Client: This antibody Fv covers one continuous-looking surface of the ketosteroid isomerase-related protein from Actinomycetes: the start of the chain, nearby loops, and strands from later in the sequence. What does that surface offer a binder? The two sequences are here.
Target: MSAIRTTITPADVAHRWAAAWSAPTPDAFVDLYAEDGEYFDVTFGVRRRGHDLIATRHRLWHAAVSDCGMTVDDVHTGDGFVVVEVTGRGTFSGDDLGGGKMKATGKPFSGRSVAVLVLNPELEIVSCREYYDRAVMPGGAATPFGE
Starting design: VH: EVKLHQSGAELVNPGASVKISCKAPGYTRKKLIIEWVKQRPGHGLEWIGEIDIKDGATNYNEKFKDKATFTADTSSNTAYMQLSSLTSDDSAVYYCAKRLFTYWGQGTTVTVSS VL: DIELTQSPSSMYASLGERVTITCKASQDVNKHLNWFQQKPGKSPKTLIYHASWLADGVPSRFSGSGSGQDYSLIISSLEFEDMGIYYCLQLNDSSATFGGGTKLELK

Predicted starting complex, target first:
């Protein structure tokens, strides 16, 4: 059997997106996006359009959180989009974030995040919006408010 | 709008070969897969196979394995299909299309003279 | 090998009529099914991706549905420009298969 393409689903894009954050290099993360695709970190207020700038965001995050891991909690699909709920983990012990405005804590964190991935017909991400609480991820607030 | 541009119509003799081109504009993705499709009058659409322009990897429909040969020129983003040992059954419109059939070329008519 | 059976092979319909075209796969294709429209002398035009996703620039009167082996293309209110031949297509890792086509003509 020889296949030069892999048939994927919108849900597969969500799983690959999460897994690509755990990868030490940006290649897998960037390859998920359309060439003019956008990553919007809504929490930091930072938009990155195009592969080079999206790769920069991945590199900056890994320079701060070199042990970054992200696991999928749930996936919701619609026509032309997918929503992925994830848990992000790591230790904020590397470089500061936000151009130095958010100092590395030296502490481990575990936090929830949600991303909305708008997809083109080729299942490339044309728009990603990611929402999370930076006081928890990567800020390291250890306790949720409730039980 | 991204368009695929195919070479012009061909009138050929039985037993000869013909080579059809499909040029994809300015594409920088890791994979650049071109699909090839045959349409005879009254016979609908048949998938011939595919080629990744970036590395030359191919996948053929078994029915066309001895009929069609795919090659590519990475520097010009051009895929080629050669049809060999032509018979009247090979008279058709041949299309190239992008992966997932998102965009189609304009078609190339091949007529095998009787 | 996966086979696709389209029904009907041809049909007549009036302007404003709701039209349904079906595509049955010989096995589960997990919504890897596209719909195309082809007019005489023209290249196919993609209408629907992934069973239900409307392609850009395609009028909202077109929709797709289905799962497993059974898929449908629906035109909610037929217009003159909708005449042509409609094809379904499935893709897997190793192959692509087209349905036999459905010719849609004005009554």
């Amino acid at each position: 059997m020889s296949a030069i393409r892999t048939t994927i689903t919108p849900a597969d894009v969500a799983h690959r997106w999460a897994a690509a954050w755990s990868a030490p290099t940006p290649d897998a993360f960037v390859d998920l996006y359309a060439e003019d695709g956008e990553y919007f970190d809504v929490t930091f207020g930072v938009r990155r359009r195009g592969h080079d700038l999206i790769a920069t965001r991945h590199r900056l995050w890994h320079a701060a959180v070199s042990d970054c891991g992200m696991t999928v909690d749930d996936v919701h699909t619609g026509d032309g989009f997918v929503v992925v709920e994830v848990t992000g983990r790591g230790t904020f012990s590397g470089d500061d974030l936000g151009g130095g405005k958010m100092k590395a804590t030296g502490k481990p964190f575990s936090g929830r995040s949600v991303a909305v991935l708008v997809l083109n017909p080729e299942l490339e991400i044309v728009s990603c919006r990611e929402y999370y609480d930076r006081a928890v991820m990567p800020g390291g607030a250890a306790t949720p408010f409730g039980e | 709008e991204v368009k695929l541009h195919q070479s012009g119509a061909e009138l050929v003799n039985p037993g000869a070969s013909v080579k059809i081109s499909c040029k994809a504009p300015g594409y920088t993705r890791k994979k650049l897969i071109i699909e090839w499709v045959k349409q005879r009058p009254g016979h609908g659409l048949e998938w011939i196979g595919e080629i990744d322009i970036k590395d030359g990897a191919t996948n053929y429909n078994e029915k066309f394995k001895d009929k069609a040969t795919f090659t590519a020129d990475t520097s010009s983003n051009t895929a080629y299909m050669q049809l060999s040992s032509l018979t009247s059954d090979d008279s058709a419109v041949y299309y190239c299309a992008k992966r997932l059939f998102t965009y189609w070329g304009q078609g190339t008519t091949v007529t095998v003279s009787s | 090998d996966i086979e696709l059976t389209q029904s009907p092979s041809s049909m007549y319909a009036s302007l404003g009529e709701r039209v349904t075209i079906t595509c049955k796969a010989s096995q589960d294709v997990n919504k890897h099914l596209n719909w195309f429209q082809q007019k005489p002398g023209k290249s196919p035009k993609t209408l629907i991706y992934h069973a239900s996703w409307l392609a850009d620039g395609v009028p909202s009167r077109f929709s797709g549905s289905g799962s497993g082996q059974d898929y449908s293309l629906i035109i909610s209110s037929l217009e003159f420009e909708d005449m042509g031949i409609y094809y379904c297509l499935q893709l897997n890792d190793s192959s692509a298969t087209f349905g036999g086509g459905t010719k849609l003509e004005l009554k």

Consultant: It offers three kinds of ground. The target's N-terminal segment, M1 to T9, has exposed backbone and one basic residue, R5. Beside it are acidic residues: E35, E122 and E124. The third area, around P10, D79, G80, L119 and L123, is largely nonpolar. In the starting design, VH E35 and E50 form salt bridges with target R5, VH R29 pairs with target E122 and E124, and VL W53 covers the nonpolar area. Residues are numbered sequentially along each chain. Every structure and every affinity change discussed here is calculated by a model; nothing has been measured.

Client: The first design combines four mutations: VH E35D in CDR-H1, VL S52N in CDR-L2, and VL N92Q and S95Q in CDR-L3. How does it compare with the starting template?

Consultant: Predicted affinity decreases sharply, so the template stays. In it, VH E35 forms a salt bridge with target R5, VL S52 hydrogen-bonds to D79, and the backbones of VL N92 and S95 bond to R5, N92 also to T7. The model gives no dependable structure for the new design, so the replacement contacts can't be read. D35 keeps the negative charge on a shorter side chain, which may reach R5 less well, but four mutations together leave the blame unassigned.

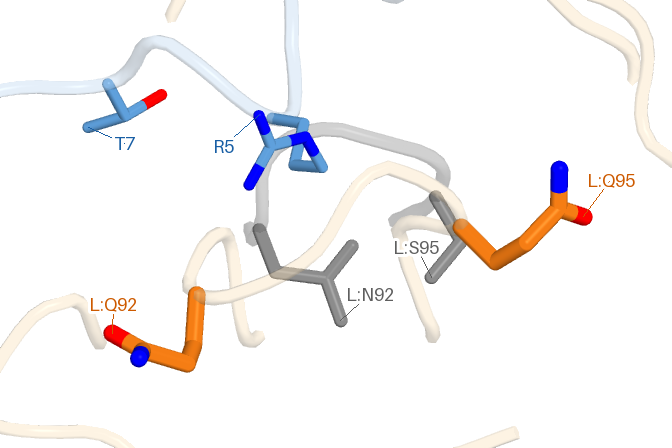
VL N92Q and S95Q near target R5 and T7, with old side chains in gray, new ones in orange and target residues in blue. Here and below, any dashes link polar atoms that lie close in one sampled model; the discussion ignores those that don't recur across predictions.

Client: Next, VH R99G in CDR-H3 with VL H32K in CDR-L1?

Consultant: Predicted affinity increases, and this design becomes the template. VH R99 only grazes target R5, T6 and E122, and G99 keeps just a slight contact with E122. VL H32 lies against T7, I8 and T9; K32 stays against T7 and I8 and adds hydrogen bonds to T7, including its backbone. That new polar contact may help, though the pair can't be separated. There are costs: VH K98 loses its salt bridge with E122, and VL N92 and D93 lose backbone bonds to T7. VH L100 now also rests on R5.

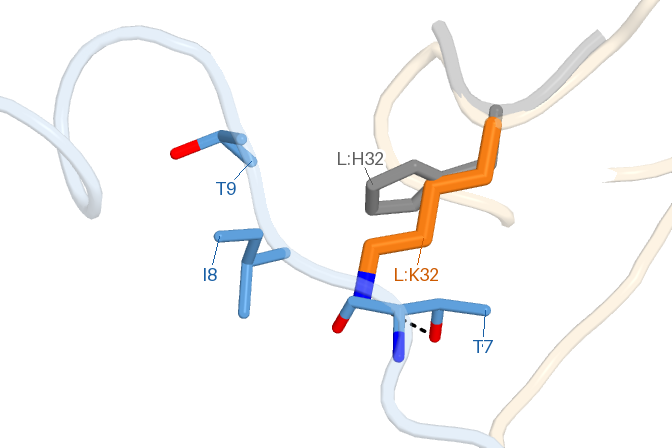
VL H32K beside target T7, I8 and T9.

Client: What about VH T28V in CDR-H1 together with VH G99E in CDR-H3?

Consultant: A large decrease in predicted affinity; the template is unchanged. There, T28 hydrogen-bonds to target E35 and lies against it, while G99 makes only slight contact with E122. No reliable structure comes out for the double mutant. Valine has no polar group in its side chain, so V28 probably can't replace the hydrogen bond to E35. How much E99 adds to the loss is unknown.

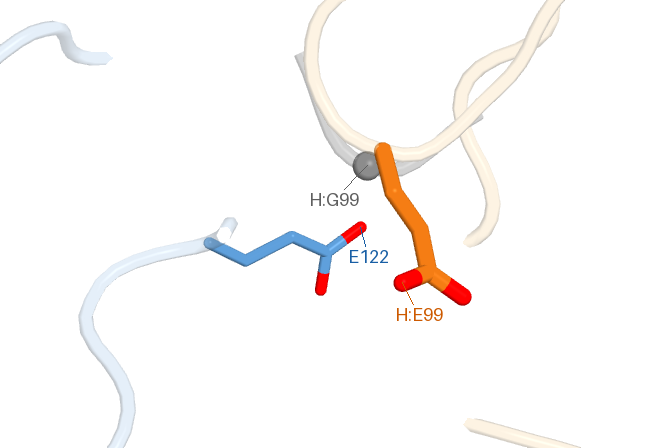
VH G99E near target E122.

Client: The following design has VH T58D in CDR-H2, VH G99Q in CDR-H3, VL N30R in CDR-L1 and VL S52G in CDR-L2.

Consultant: Again predicted affinity falls a long way, and the template holds. All four original residues have only marginal contacts: VH T58 with target I4, G99 with E122, VL N30 with T9 and S52 with D79. The new structure is too uncertain to interpret. One possibility is that Q99 puts bulk where glycine has no side chain, but the contacts don't show which mutation matters.

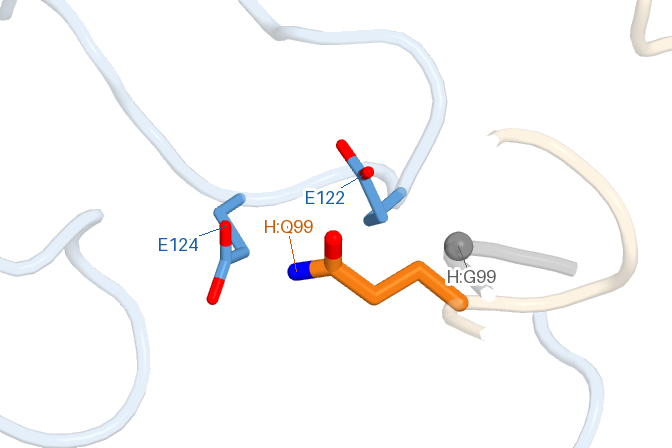
VH G99Q near target E122 and E124.

Client: And VH I33V in CDR-H1 with VL W53Q in CDR-L2?

Consultant: Predicted affinity decreases greatly, so neither mutation is kept. VH I33 sits against target R5. VL W53 covers much more: P10, D79, G80, L119 and L123. The model doesn't settle on a trustworthy arrangement for the new pair. Glutamine is polar and lacks tryptophan's broad aromatic surface, so Q53 is likely a poor match for this nonpolar area. I33V is the milder change, but it isn't tested alone.

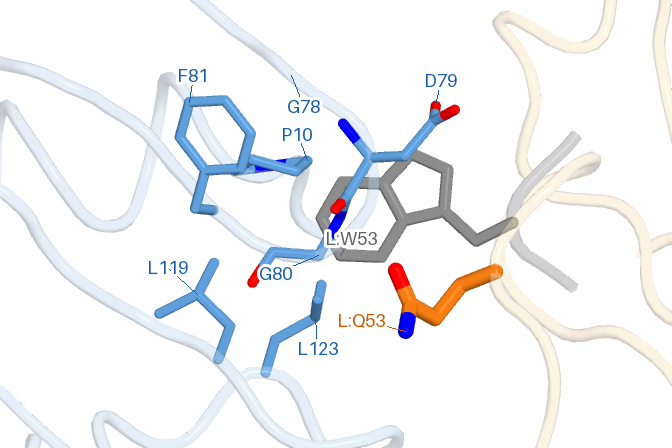
VL W53Q near target P10, G78, D79, G80, F81, L119 and L123.

Client: Now two light-chain mutations, S52T in CDR-L2 and S95A in CDR-L3.

Consultant: This one gains predicted affinity and is the new template. VL S52 has only a slight contact with target D79, while T52 hydrogen-bonds to it. A95 loses the backbone bond that S95 makes to R5 and keeps a light touch. Elsewhere, VH E50 bonds to the backbone of I4, VH L100 reaches T6 and VL S94 reaches S2, while VH E35 loses its salt bridge with R5. The bond to D79 is a plausible contributor, not an isolated cause.

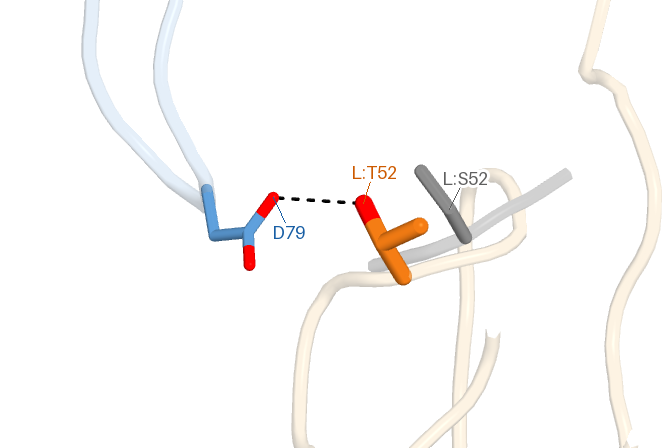
VL S52T beside target D79.

Client: Does VH T58Q in CDR-H2 with VL N30Y in CDR-L1 change anything?

Consultant: Hardly: predicted affinity stays about level, and the template is retained. VH T58 brushes target I4, and so does Q58. VL N30 has a faint contact with T9 that Y30 doesn't hold. Both positions contribute little contact before or after, which probably explains the flat result.

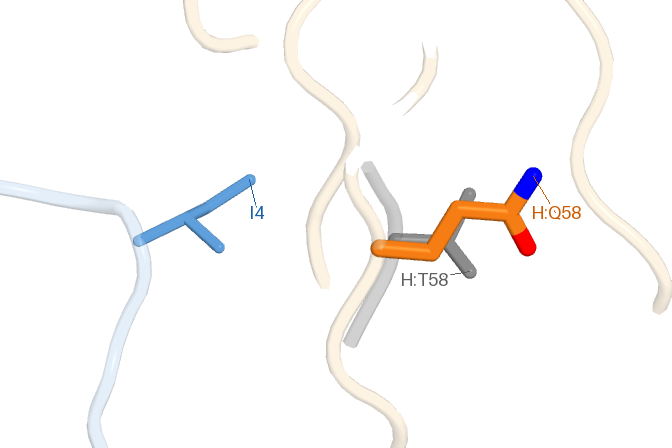
VH T58Q near target I4.

Client: The next design changes four positions: VH G99M and T102P in CDR-H3, VL W53Y in CDR-L2 and VL S94E in CDR-L3.

Consultant: Predicted affinity drops steeply, and the template stays. VH G99 lightly meets target P121 and E122, and T102 rests on P121. VL W53 covers P10, D79, G80, L119 and L123, and S94 sits by S2 and A3 while its backbone bonds to R5. No dependable structure shows what replaces these contacts. Tyrosine is aromatic but smaller than tryptophan, so it may cover the nonpolar area less fully. The other three mutations could matter as much.

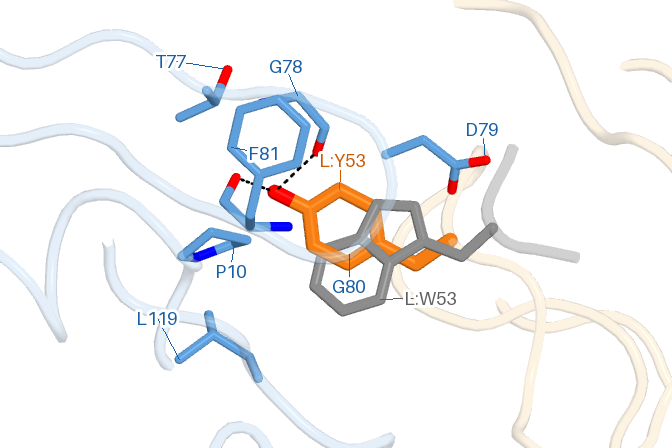
VL W53Y near target P10, T77, G78, D79, G80, F81 and L119.

Client: Another set of four: VH Y27R and L32N in CDR-H1, VH A57K in CDR-H2 and VL A95T in CDR-L3.

Consultant: Predicted affinity increases, and all four mutations enter the template. VH Y27 only skims target E35, whereas R27 forms salt bridges with E122 and E124. Position 32 has no lasting target contact in either form, K57 touches I4 as lightly as A57 does, and VL T95 matches A95's slight contact with R5. The backbones of VH T28 and R29 also gain bonds to E35, and R29 lies against H51. A positive charge facing two acids is the likeliest help, though the set isn't split.

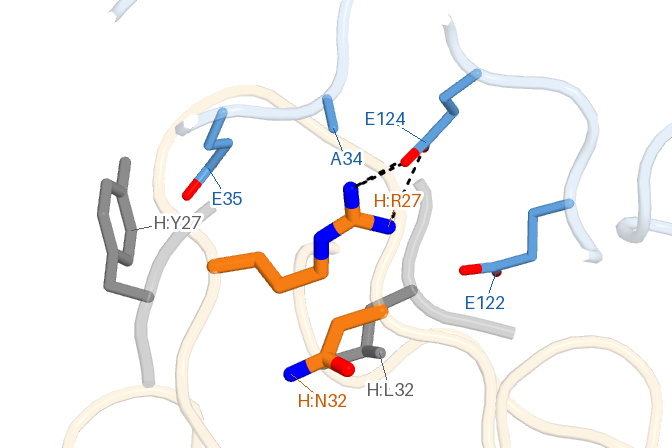
VH Y27R and L32N near target A34, E35, E122 and E124.

Client: How does VL W53Y in CDR-L2 fare with VL T95I in CDR-L3?

Consultant: Badly: predicted affinity decreases by a large margin, and the template remains. Here the new contacts are visible. Y53 still lies against target P10, D79 and G80, and gains G78 with a hydrogen bond to its backbone, but it loses L119 and L123. I95 keeps only T95's light touch on R5. Nearby, VL H50 loses its bond to the backbone of P121 and its contact with L123, and T52 loses D79. VH K30 gains H51 and a salt bridge with E124, and H50 gains T9, without rescuing the prediction. The smaller ring may simply leave too much nonpolar surface uncovered.

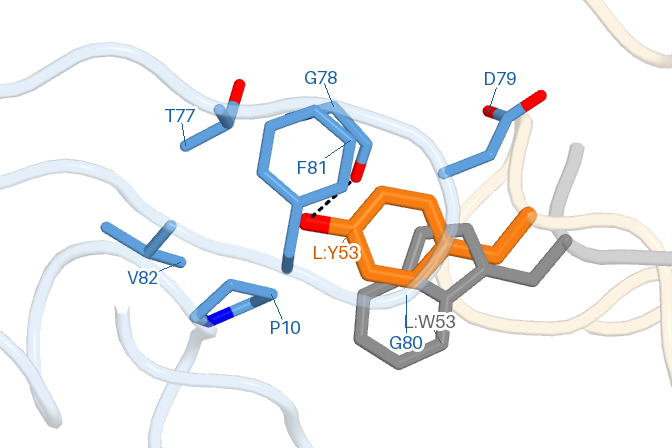
VL W53Y near target P10, T77, G78, D79, G80, F81 and V82.

Client: VL N30L in CDR-L1 and VL L91E in CDR-L3 come next.

Consultant: Predicted affinity decreases, so the template is kept. VL L91 lies against target R5; E91 forms a salt bridge with it instead. L30 loses N30's faint contact with T9. VH E35 also regains a salt bridge with R5, and VH K30 gains one with E124. Against that, VH I33 leaves R5, E50 loses its bond to the I4 backbone and L100 loses T6. Extra charge pairing perhaps doesn't repay the lost packing around R5.

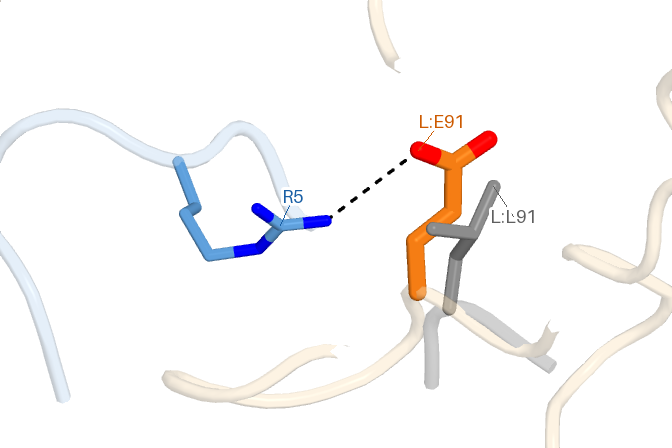
VL L91E beside target R5.

Client: What of VH F101I in CDR-H3 with VL N92Q in CDR-L3?

Consultant: Predicted affinity increases, and both mutations join the template. Neither residue has a lasting target contact before or after, so their own contacts don't explain the gain. The differences lie elsewhere: VH K30 rests on target H51 and forms a salt bridge with E124, and VH Y103 covers P121. An indirect effect on the loops is possible, but unproven.

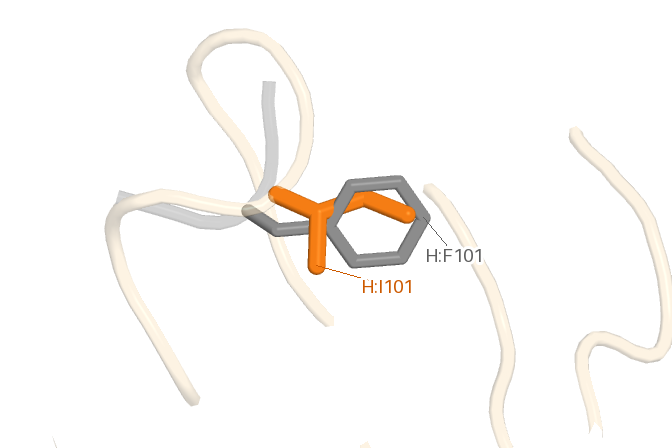
VH F101I, with no target residue close enough to be drawn.

Client: And VH L100I in CDR-H3 plus VL S94T in CDR-L3?

Consultant: A decrease in predicted affinity; the template stands. VH L100 touches target R5, T6 and E122, but I100 shifts to P121. VL S94 bonds to the backbone of M1, sits by S2 and A3, and bonds to R5 through its own backbone; T94 keeps only S2. VH R27 loses its salt bridge with E122, Y103 loses P121, and VL K32 trades the backbone of T7 for that of I8. Both substitutions are chemically mild, so the shape of these side chains may matter here.

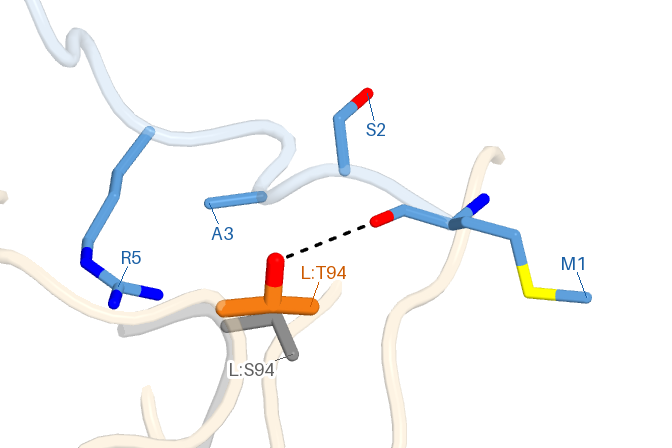
VL S94T near target M1, S2, A3 and R5.

Client: Then two CDR1 mutations, VH R29S and VL K32N.

Consultant: Predicted affinity decreases, and the template is unchanged. VH R29 bonds to target E35 through its backbone, lies against H51 and forms a salt bridge with D52; S29 merely grazes H51. VL K32 bonds to the backbone of T7, and N32 has no lasting contact. VH K30 also leaves H51, and L100 leaves T6. Serine carries no charge to pair with D52, a likely part of the loss, alongside whatever K32N costs.

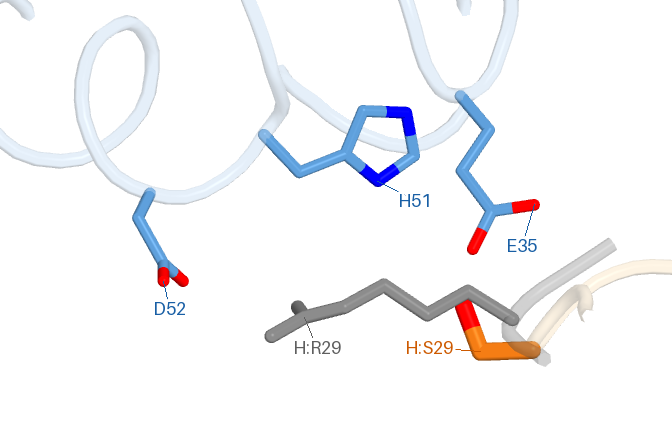
VH R29S near target E35, H51 and D52.

Client: Would VH T102V in CDR-H3 with VL S94F in CDR-L3 do any better than the template?

Consultant: No, predicted affinity is essentially unchanged, and the template stays. VH V102 rests on target P121 just as T102 does. VL F94 gives up S94's hydrogen bond to the M1 backbone but lies against M1, S2 and A3, and keeps its backbone bond to R5. VH R29 gains contact with E35, while K30 loses a backbone bond to E35, E50 loses packing on R5 and VL L91 loses a backbone bond to R5. Phenylalanine's nonpolar contact perhaps offsets the lost polar one.

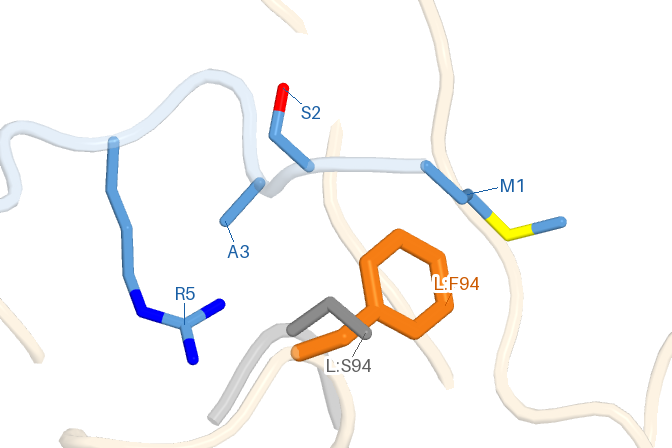
VL S94F near target M1, S2, A3 and R5.

Client: Consider VH T28R in CDR-H1 with VH G99F in CDR-H3.

Consultant: Predicted affinity decreases sharply, so the template is retained. VH T28 bonds to target E35 through both backbone and side chain; R28 keeps the backbone bond and lies against E35, but no salt bridge is predicted. F99 loses G99's slight contacts with P121 and E122. VH K30 loses its backbone bond to E35 and its packing on E35 and H51, gaining a bond to the backbone of Y33, and I101 reaches E122. Crowding by the two larger side chains may contribute, but the contacts don't fully account for so large a drop.

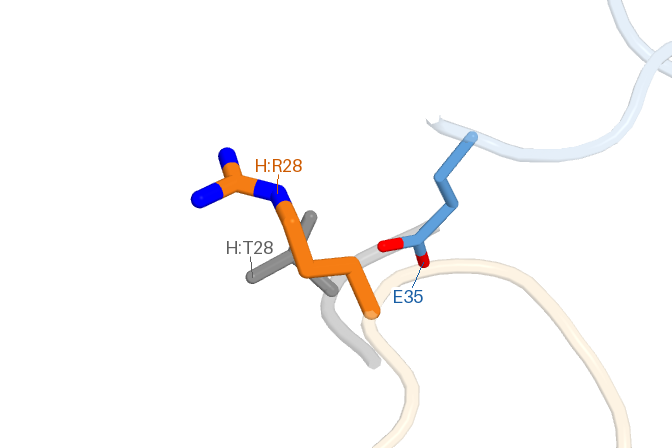
VH T28R beside target E35.

Client: Which design leads overall, and what is its sequence?

Consultant: The leader is the template formed with VH F101I and VL N92Q. Relative to the start, it carries VH Y27R, L32N, A57K, R99G and F101I, and VL H32K, S52T, N92Q and S95T. Its predicted affinity is far higher than the starting design's, and its modelled interface is confident.
Best design: VH: EVKLHQSGAELVNPGASVKISCKAPGRTRKKNIIEWVKQRPGHGLEWIGEIDIKDGKTNYNEKFKDKATFTADTSSNTAYMQLSSLTSDDSAVYYCAKGLITYWGQGTTVTVSS VL: DIELTQSPSSMYASLGERVTITCKASQDVNKKLNWFQQKPGKSPKTLIYHATWLADGVPSRFSGSGSGQDYSLIISSLEFEDMGIYYCLQLQDSTATFGGGTKLELK

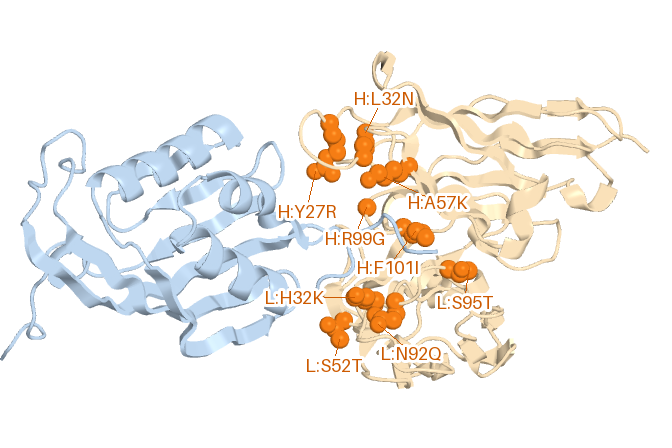
The whole final complex, with the target in pale blue, the binder in pale orange and the side chains that differ from the start as orange spheres.

Client: So what does this target want from a binder?

Consultant: The predictions favor positive charge in CDR-H1, facing the target's acids: VH R27 toward E122 and E124, R29 toward D52, and K30 toward E124. VH T28 is best left small and polar beside E35, since valine and arginine both appear in much weaker designs, though each time with a change at G99.

Around target R5, they favor VH E50 for charge, with VH I33 and L100 and VL L91 for packing. Adding another acid at VL 91 isn't favored.

On the light chain, W53 should stay a tryptophan: glutamine once and tyrosine twice accompany large predicted losses. T52 suits D79, and K32 suits the T7 backbone. At VL 94, serine works and phenylalanine looks tolerable, while threonine and glutamate occur only in weaker designs.

Keep VH 99 as glycine; glutamate, glutamine, methionine and phenylalanine all appear in much weaker designs. Since every design changes at least two positions, these are leanings, not isolated effects. VH 58 and VL 30 seem to matter less, and the benefit seen with VH I101 and VL Q92 remains unexplained by direct contact.